# Editing an antibody Fv against a bacterial cupin domain protein

The surface covered by the antibody, on a bacterial cupin domain-containing protein, consists of a helical stretch, the loop that follows it and a neighbouring strand. Every structure and effect described here is a prediction, and none rests on a binding measurement.

Target sequence: MSSLESKSFSTPDETRRFADKGAAEMVVLAGDTVFKDRFEPGWRWSEHVRPLAGTDTCQSPHLLYVVSGRMHFLMDGGTEGEVGPNEVARIEPGHDAWVVGDDACVLVDFGASATYALPAQRTAGAKA

Starting Fv: VH: EVKLVESGGGLVKLGGSLKLSCAASGFTFSTYSISWVRQTPEKRLELVAAISGSGSKTYYPDTVKGLFTISRDNAKNTLYLQMSRLKSEDTALYYCTRRGYNMLTGEQKAYWGQGTSVTVSS VL: DIVLTQSTSSLSASLGDRVTITCRASQDVSKYLSWYQQRPDGTVKLLIYYADRLQSGVPSRFSGSGSGTDYSLTITNLEQEDIATYFCQQLREYPWTTFGGGTKLEIK

Backbone model:
Amino acid sequence: MSSLESKSFSTPDETRRFADKGAAEMVVLAGDTVFKDRFEPGWRWSEHVRPLAGTDTCQSPHLLYVVSGRMHFLMDGGTEGEVGPNEVARIEPGHDAWVVGDDACVLVDFGASATYALPAQRTAGAKA
Amino acid sequence: EVKLVESGGGLVKLGGSLKLSCAASGFTFSTYSISWVRQTPEKRLELVAAISGSGSKTYYPDTVKGLFTISRDNAKNTLYLQMSRLKSEDTALYYCTRRGYNMLTGEQKAYWGQGTSVTVSS
Amino acid sequence: DIVLTQSTSSLSASLGDRVTITCRASQDVSKYLSWYQQRPDGTVKLLIYYADRLQSGVPSRFSGSGSGTDYSLTITNLEQEDIATYFCQQLREYPWTTFGGGTKLEIK
């Protein structure tokens, strides 16, 4: 009575282009949505997403795994961190983020639905 | 559900003052920038003020700079527009508006109230 | 300030027609440009965001295009419900925004 469903980001259910310098490939597995995101060098949330989101900083939680490249995070409280290849990170709402260096950052985002319980933000919020 | 409800409009004499309010519900008010936009009798839409989520950053076009003041009370989920030295060209329907962007779906959203009417008479 | 100019203030067309409404920005807005529909009753609806992305629930007969300073909204197969005024809006700078003067669409 068990099932197996698998999908490939090479044939995603949907491809989306975020504003400038960002794109995502989406798969849906038994109701779970997973993104593989590519952010080009020079990408910064406060530059490329904030005009559309209308918040001072990104208010979306993330649970992400970095495939390649590096992403720097600045939290509203002043804490900073950098996440690179083969690393997993939980990022709370209230942050800015940008690609580090000259290589694109490729990451997989399991979104707020994976583990983070902010019900209002989980269904309506913007994502970095 | 996101709701924005404007109030405080009415008839006011040239040179008078008026304070508009926008009651917000259905979202975390303190995280979003919010704007006052007016529609003139000629049906043009004009931004009159914008304020960041924290309230630390405001914007006014030159036409109202020094005359209108936007503010917010994040504890009461309320946005305000204080208008002073009102002129006939300030007659308009005043909306509060908020934008949003669902990064998961890639969709921009826009939220508008019903508007509150301001008429400036001589 | 970024000024948006909609050169046509009023436009008449027949049911089933294709119409194009233009918006020119005084400086590069890098596709941070939206299109709104305002119906005669005053309600305002977002149609297109980021120059060419269709808002969910908006009929596919609406489309947007453009980059830099030049943008357009195209409506195909005009229907009676499309009688409205159409505005462009730029979102280039946070929290700032400006609007075009509007283009009123009427069915003859």

Binder residues carry the prefix H: (heavy chain) or L: (light chain), and target residues carry none. Numbering is sequential along each chain.

In the starting model, the heavy chain's complementarity-determining regions CDR-H1 and CDR-H2 meet the loop at Gly54, Thr55, Asp56 and Gln59. CDR-H3 and the light chain lie against the helical stretch around Pro51 and Leu52 and extend to the strand.

## The heavy chain along the helix and loop

Candidate 1 carries H:Thr31→Trp, and predicted affinity rises. Threonine at this CDR-H1 position rests against Gln59, whereas tryptophan both packs there and forms a hydrogen bond. The indole, a broad ring with an NH donor, plausibly suits the glutamine amide. Elsewhere, L:Arg53 and L:Arg92 gain hydrogen bonds to the backbones of Phe18 and Glu47, respectively. This candidate becomes the running best.

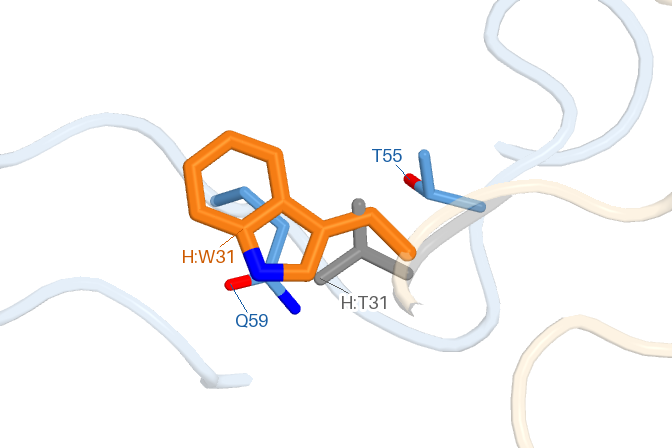
H:Thr31→Trp beside Thr55 and Gln59, with the old side chain gray, the new one orange and target residues blue. These views use one predicted model apiece and draw its polar contacts as dashes; the discussion ignores those that don't recur across predictions.

Candidate 2 combines H:Ser52→Asn with H:Tyr101→Gln and comes out far behind in the prediction. The CDR-H2 serine only grazes Asp56, while the CDR-H3 tyrosine lies against Val49, Leu52 and Ala53. The variant cannot be placed reliably on the target. Removing an aromatic ring from that nonpolar patch is a likely cause, although the edits are not separated here.

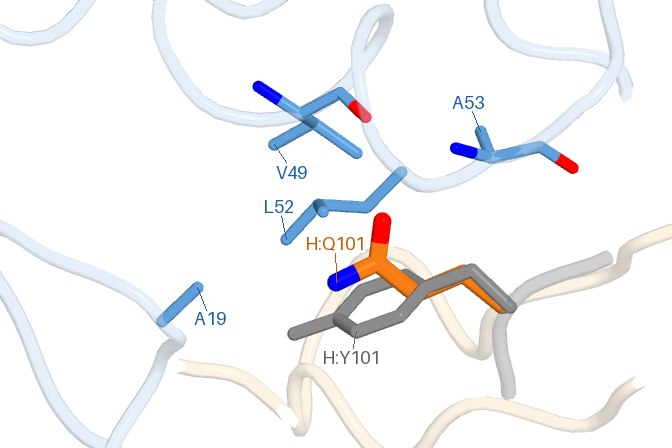
H:Tyr101→Gln with Ala19, Val49, Leu52 and Ala53.

Candidate 3, H:Gly100→Tyr, is predicted to be severely damaging. This CDR-H3 glycine makes slight contact with Leu52 and Ala53, and with tyrosine no dependable binding geometry emerges. There may be too little room for a ring, or the loop may need glycine's flexibility.

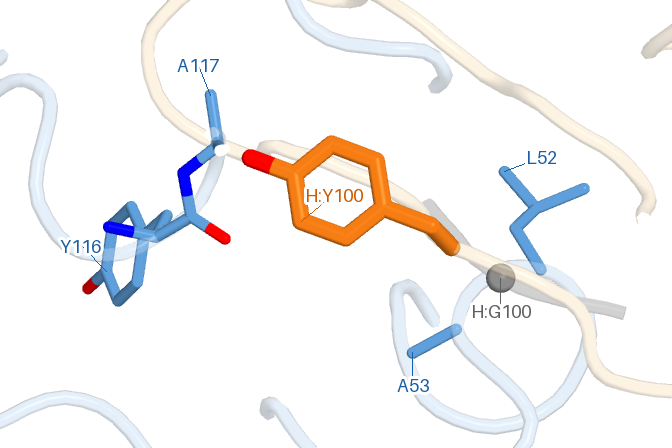
H:Gly100→Tyr with Leu52, Ala53, Tyr116 and Ala117.

With H:Ser33→Asn in candidate 4, predicted affinity falls. The CDR-H1 serine hydrogen-bonds to the Gly54 backbone through its main chain and its hydroxyl. Asparagine keeps the main-chain bond, packs against Gly54 and bonds to Asp56, but the binder shifts, and H:Gly53 and H:Ser54 lose their own bonds to Asp56. That exchange appears unfavourable despite new packing by CDR-H3.

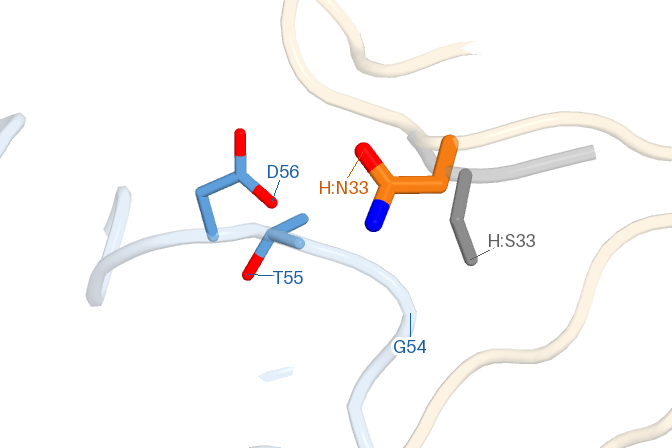
H:Ser33→Asn with Gly54, Thr55 and Asp56.

Candidate 5 pairs H:Ser33→Leu with H:Gly53→Lys and is predicted to be strongly deleterious. The original residues bond to Gly54 and Asp56, respectively, and the variant yields no trustworthy complex. Larger side chains may crowd the target loop, though neither edit can be blamed alone.

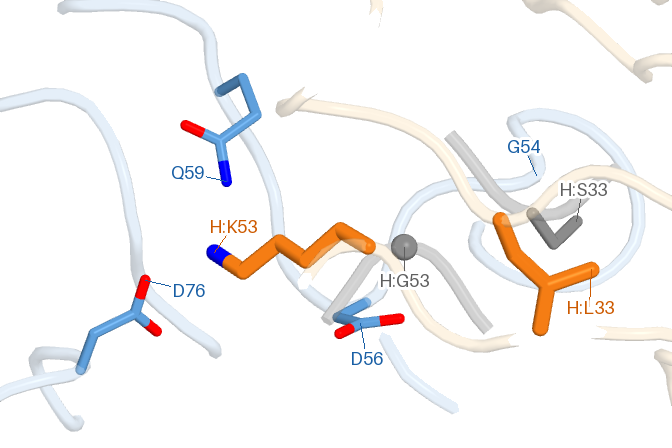
H:Gly53→Lys and H:Ser33→Leu, overlaid on the earlier design's pose, with Gly54, Asp56, Gln59 and Asp76.

Candidate 6 makes the single edit H:Tyr101→Thr, and predicted affinity falls steeply. Tyrosine covers Val49, Leu52 and Ala53, whereas the threonine variant has no reliable placement. Together with the glutamine result, this suggests that a smaller polar side chain cannot stand in for the ring on this hydrophobic surface.

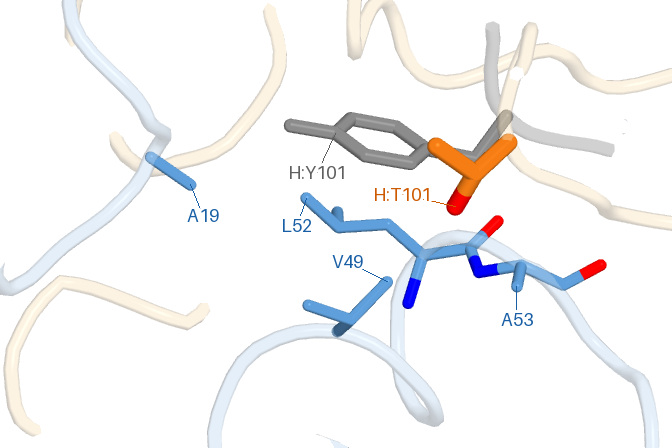
H:Tyr101→Thr, overlaid on the earlier design's pose, with Ala19, Val49, Leu52 and Ala53.

Candidate 7, H:Arg99→Lys in CDR-H3, ends far behind in the prediction. Arginine bonds to the Pro51 backbone and leans on Gly54, while lysine merely brushes Pro51, Leu52 and Ala53. The L:Arg92 bond to Glu47 also disappears. Because the charge is unchanged, side-chain shape or hydrogen-bonding geometry probably matters more here. Candidate 1 remains the running best.

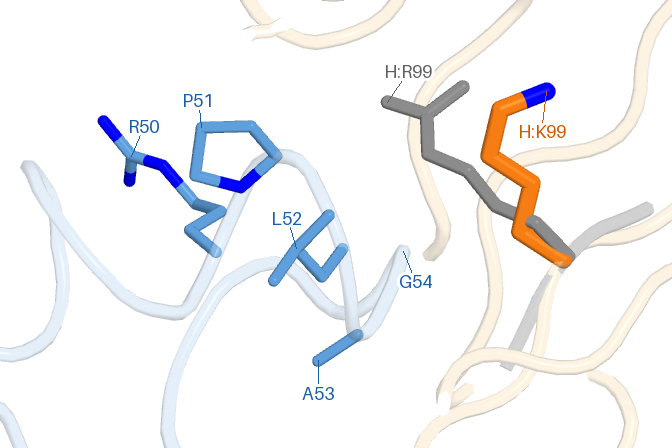
H:Arg99→Lys with Arg50, Pro51, Leu52, Ala53 and Gly54.

## The light-chain edge and CDR-H3

Candidate 8 introduces H:Asn102→Asp and L:Ser30→Arg, a pair predicted to be beneficial. In CDR-L1, serine has no stable partner, whereas the long, positive arginine reaches Glu47 and forms a salt bridge. In CDR-H3, asparagine skims Lys127 and aspartate makes no lasting contact.

The binder also moves, gaining a main-chain bond between H:Trp31 and Asp56 while losing side-chain hydrogen bonds from H:Ser33, H:Ser54 and H:Arg99. The salt bridge is a plausible source of the gain, but it is not tested alone. Both edits enter the running best.

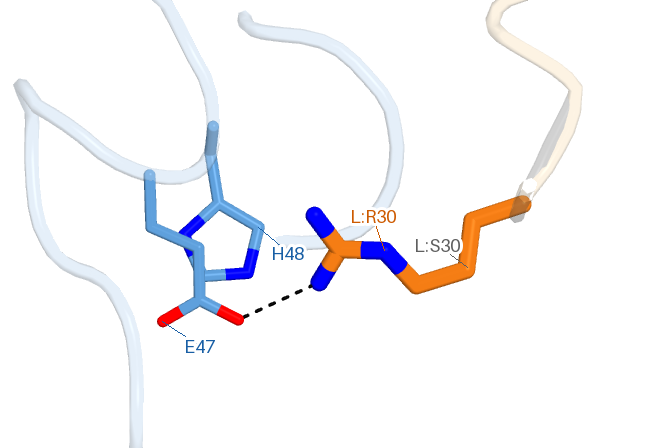
L:Ser30→Arg with Glu47 and His48, the old binder overlaid on the new pose.

In candidate 9, L:Tyr50→Gly and L:Leu91→Ile together lower predicted affinity. The CDR-L2 tyrosine covers Ala19 and Leu52 and bonds to the Asp20 backbone, and glycine keeps none of this. In a shifted pose, the CDR-L3 isoleucine sits more firmly on Pro51 than leucine does, which apparently does not make up for the missing ring.

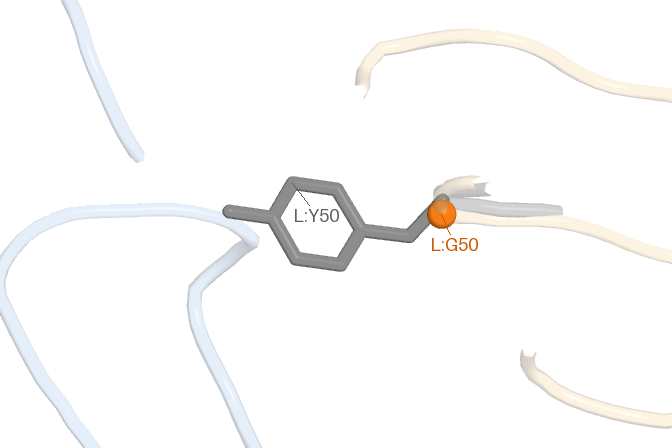
L:Tyr50→Gly, the old binder overlaid on the new pose, with no target residue near enough to draw.

## Around Gly54, Thr55 and Asp56

Candidate 10, H:Gly53→Thr, is predicted to be highly damaging. The backbone of this CDR-H2 glycine bonds to Asp56, whereas threonine has only a glancing contact with Gln59. The binder repositions, and the main chains of H:Trp31 and H:Ser54 also release Asp56. A branched side chain probably obstructs the close approach these bonds require.

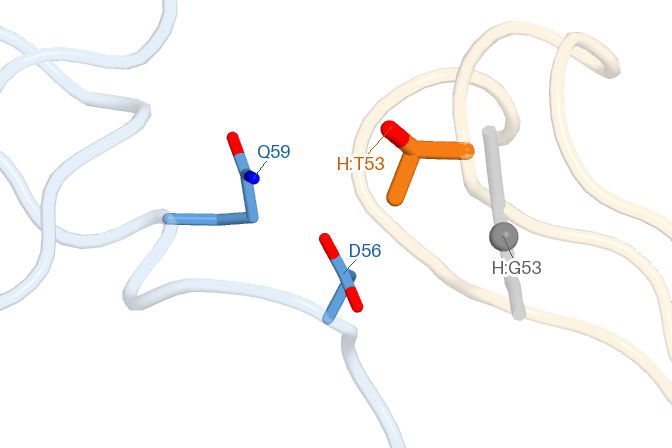
H:Gly53→Thr with Asp56 and Gln59.

Candidate 11, H:Gly53→Ala, comes out behind in the prediction, by less than threonine does. Alanine preserves the backbone bond and adds packing against Asp56, so the contacts do not explain the loss. The turn may favour a conformation that glycine adopts most easily.

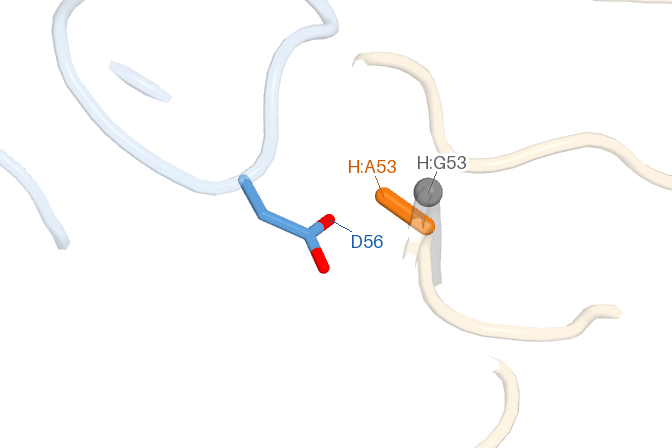
H:Gly53→Ala beside Asp56.

Candidate 12 joins H:Tyr32→Phe to H:Ser52→Asp and is predicted to be neutral. Phenylalanine retains tyrosine's contact with Thr55 but not with Gly54. Aspartate presses against Asp56, which serine scarcely reaches, bringing negative charges together. As the pose adjusts, H:Ser33 and H:Arg99 regain hydrogen bonds while H:Gln108 and L:Tyr50 lose theirs. These effects may cancel, and neither edit is kept.

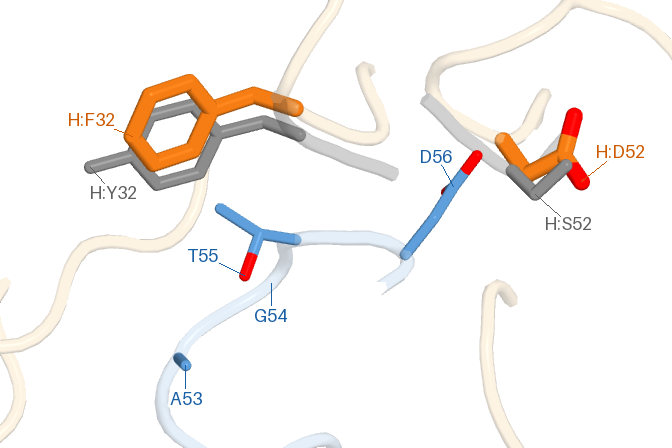
H:Tyr32→Phe and H:Ser52→Asp with Ala53, Gly54, Thr55 and Asp56.

With H:Tyr32→Val in candidate 13, predicted affinity falls sharply. Tyrosine lies over Gly54 and Thr55, and the valine variant finds no well-defined binding mode. Since phenylalanine is tolerated in the preceding pair, the ring seems more important than its hydroxyl.

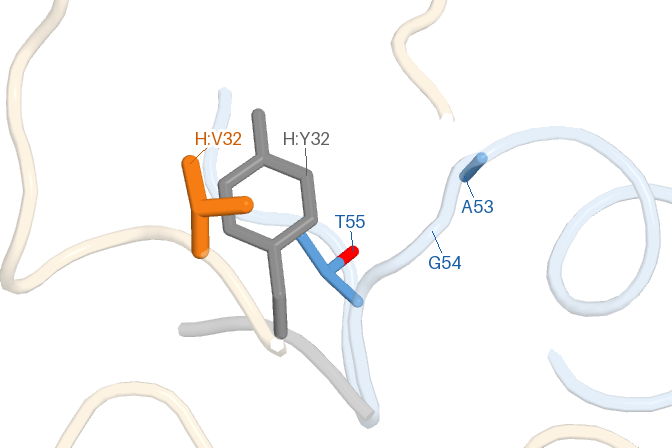
H:Tyr32→Val with Ala53, Gly54 and Thr55.

## Across the helix–loop junction

Candidate 14 carries H:Ser33→Lys and L:Tyr32→Trp, which are predicted to be tolerated, with little net change. Lysine keeps the main-chain bond to Gly54, so a long side chain is not excluded here. In CDR-L1, tryptophan covers Ala19, His48, Pro51 and Leu52 as tyrosine does, but lacks its bond to the His48 backbone. Preserved aromatic packing may explain the even result. Candidate 8 remains the running best.

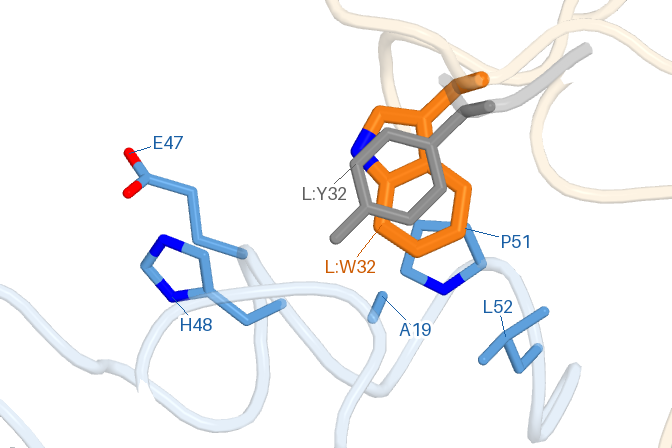
L:Tyr32→Trp with Ala19, Glu47, His48, Pro51 and Leu52.

Candidate 15 combines H:Arg99→Tyr and H:Gly106→Leu in CDR-H3 and comes out ahead in the prediction. Arginine by now only grazes Ala53 and Gly54, and tyrosine lightly touches the stretch from Pro51 to Gly54. Leucine trades glycine's faint contact with Thr115 for an equally faint one with Ser60.

These contacts explain little, so the benefit may be indirect. In the shifted pose, H:Tyr101 gains packing against Val49 and a main-chain bond to Ala53, and H:Ser54 recovers its side-chain bond to Asp56, although H:Trp31 loses its bond to that residue. The edits are kept together, their separate contributions unknown.

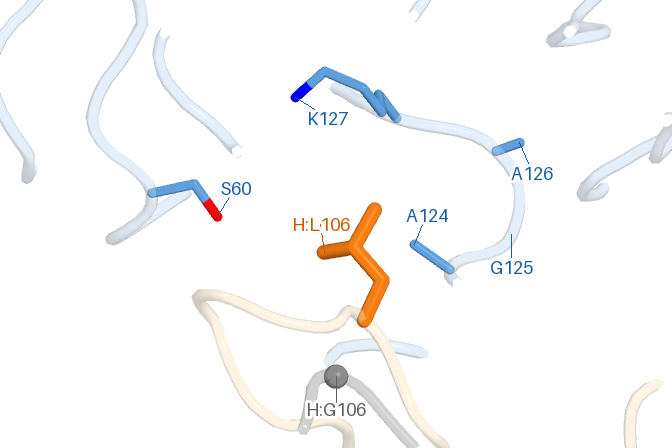
H:Gly106→Leu with Ser60 and Ala124 to Lys127, the old binder overlaid on the new pose.

## The interface as a whole

Candidate 15 is the best design overall, with predicted affinity far above that of the start. It carries H:Thr31→Trp, H:Arg99→Tyr, H:Asn102→Asp, H:Gly106→Leu and L:Ser30→Arg, and its interface is modelled with confidence.

Final Fv: VH: EVKLVESGGGLVKLGGSLKLSCAASGFTFSWYSISWVRQTPEKRLELVAAISGSGSKTYYPDTVKGLFTISRDNAKNTLYLQMSRLKSEDTALYYCTRYGYDMLTLEQKAYWGQGTSVTVSS VL: DIVLTQSTSSLSASLGDRVTITCRASQDVRKYLSWYQQRPDGTVKLLIYYADRLQSGVPSRFSGSGSGTDYSLTITNLEQEDIATYFCQQLREYPWTTFGGGTKLEIK

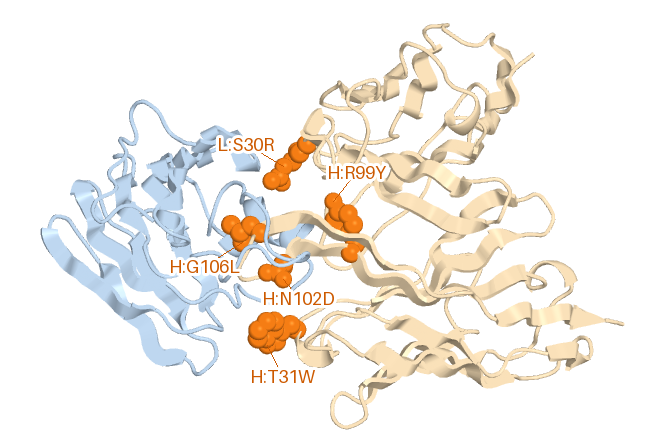
The final complex, with the target pale blue, the binder pale orange and side chains that differ from the start as orange spheres.

The predictions favour aromatic side chains across this surface: H:Tyr101 on Val49, Leu52 and Ala53, a ring at H:32 on Thr55, and H:Trp31 on Gln59. On the light chain, tyrosine or tryptophan at L:32 covers the helix, and L:Tyr50 appears worth retaining against Ala19 and Leu52. The target loop is best met by close hydrogen bonding, from H:Ser33 to Gly54 and from H:Gly53 and H:Ser54 to Asp56, supported by the unedited L:Tyr94. Arginine at L:30 facing Glu47, and tyrosine at H:99 with leucine at H:106, are also favoured, though only on the evidence of paired edits.

The predictions argue against replacing the glycine at H:53, adding a bulky ring at H:100, or removing the rings at H:32 and H:101. They also disfavour asparagine at H:33 and lysine at H:99, however conservative those edits look.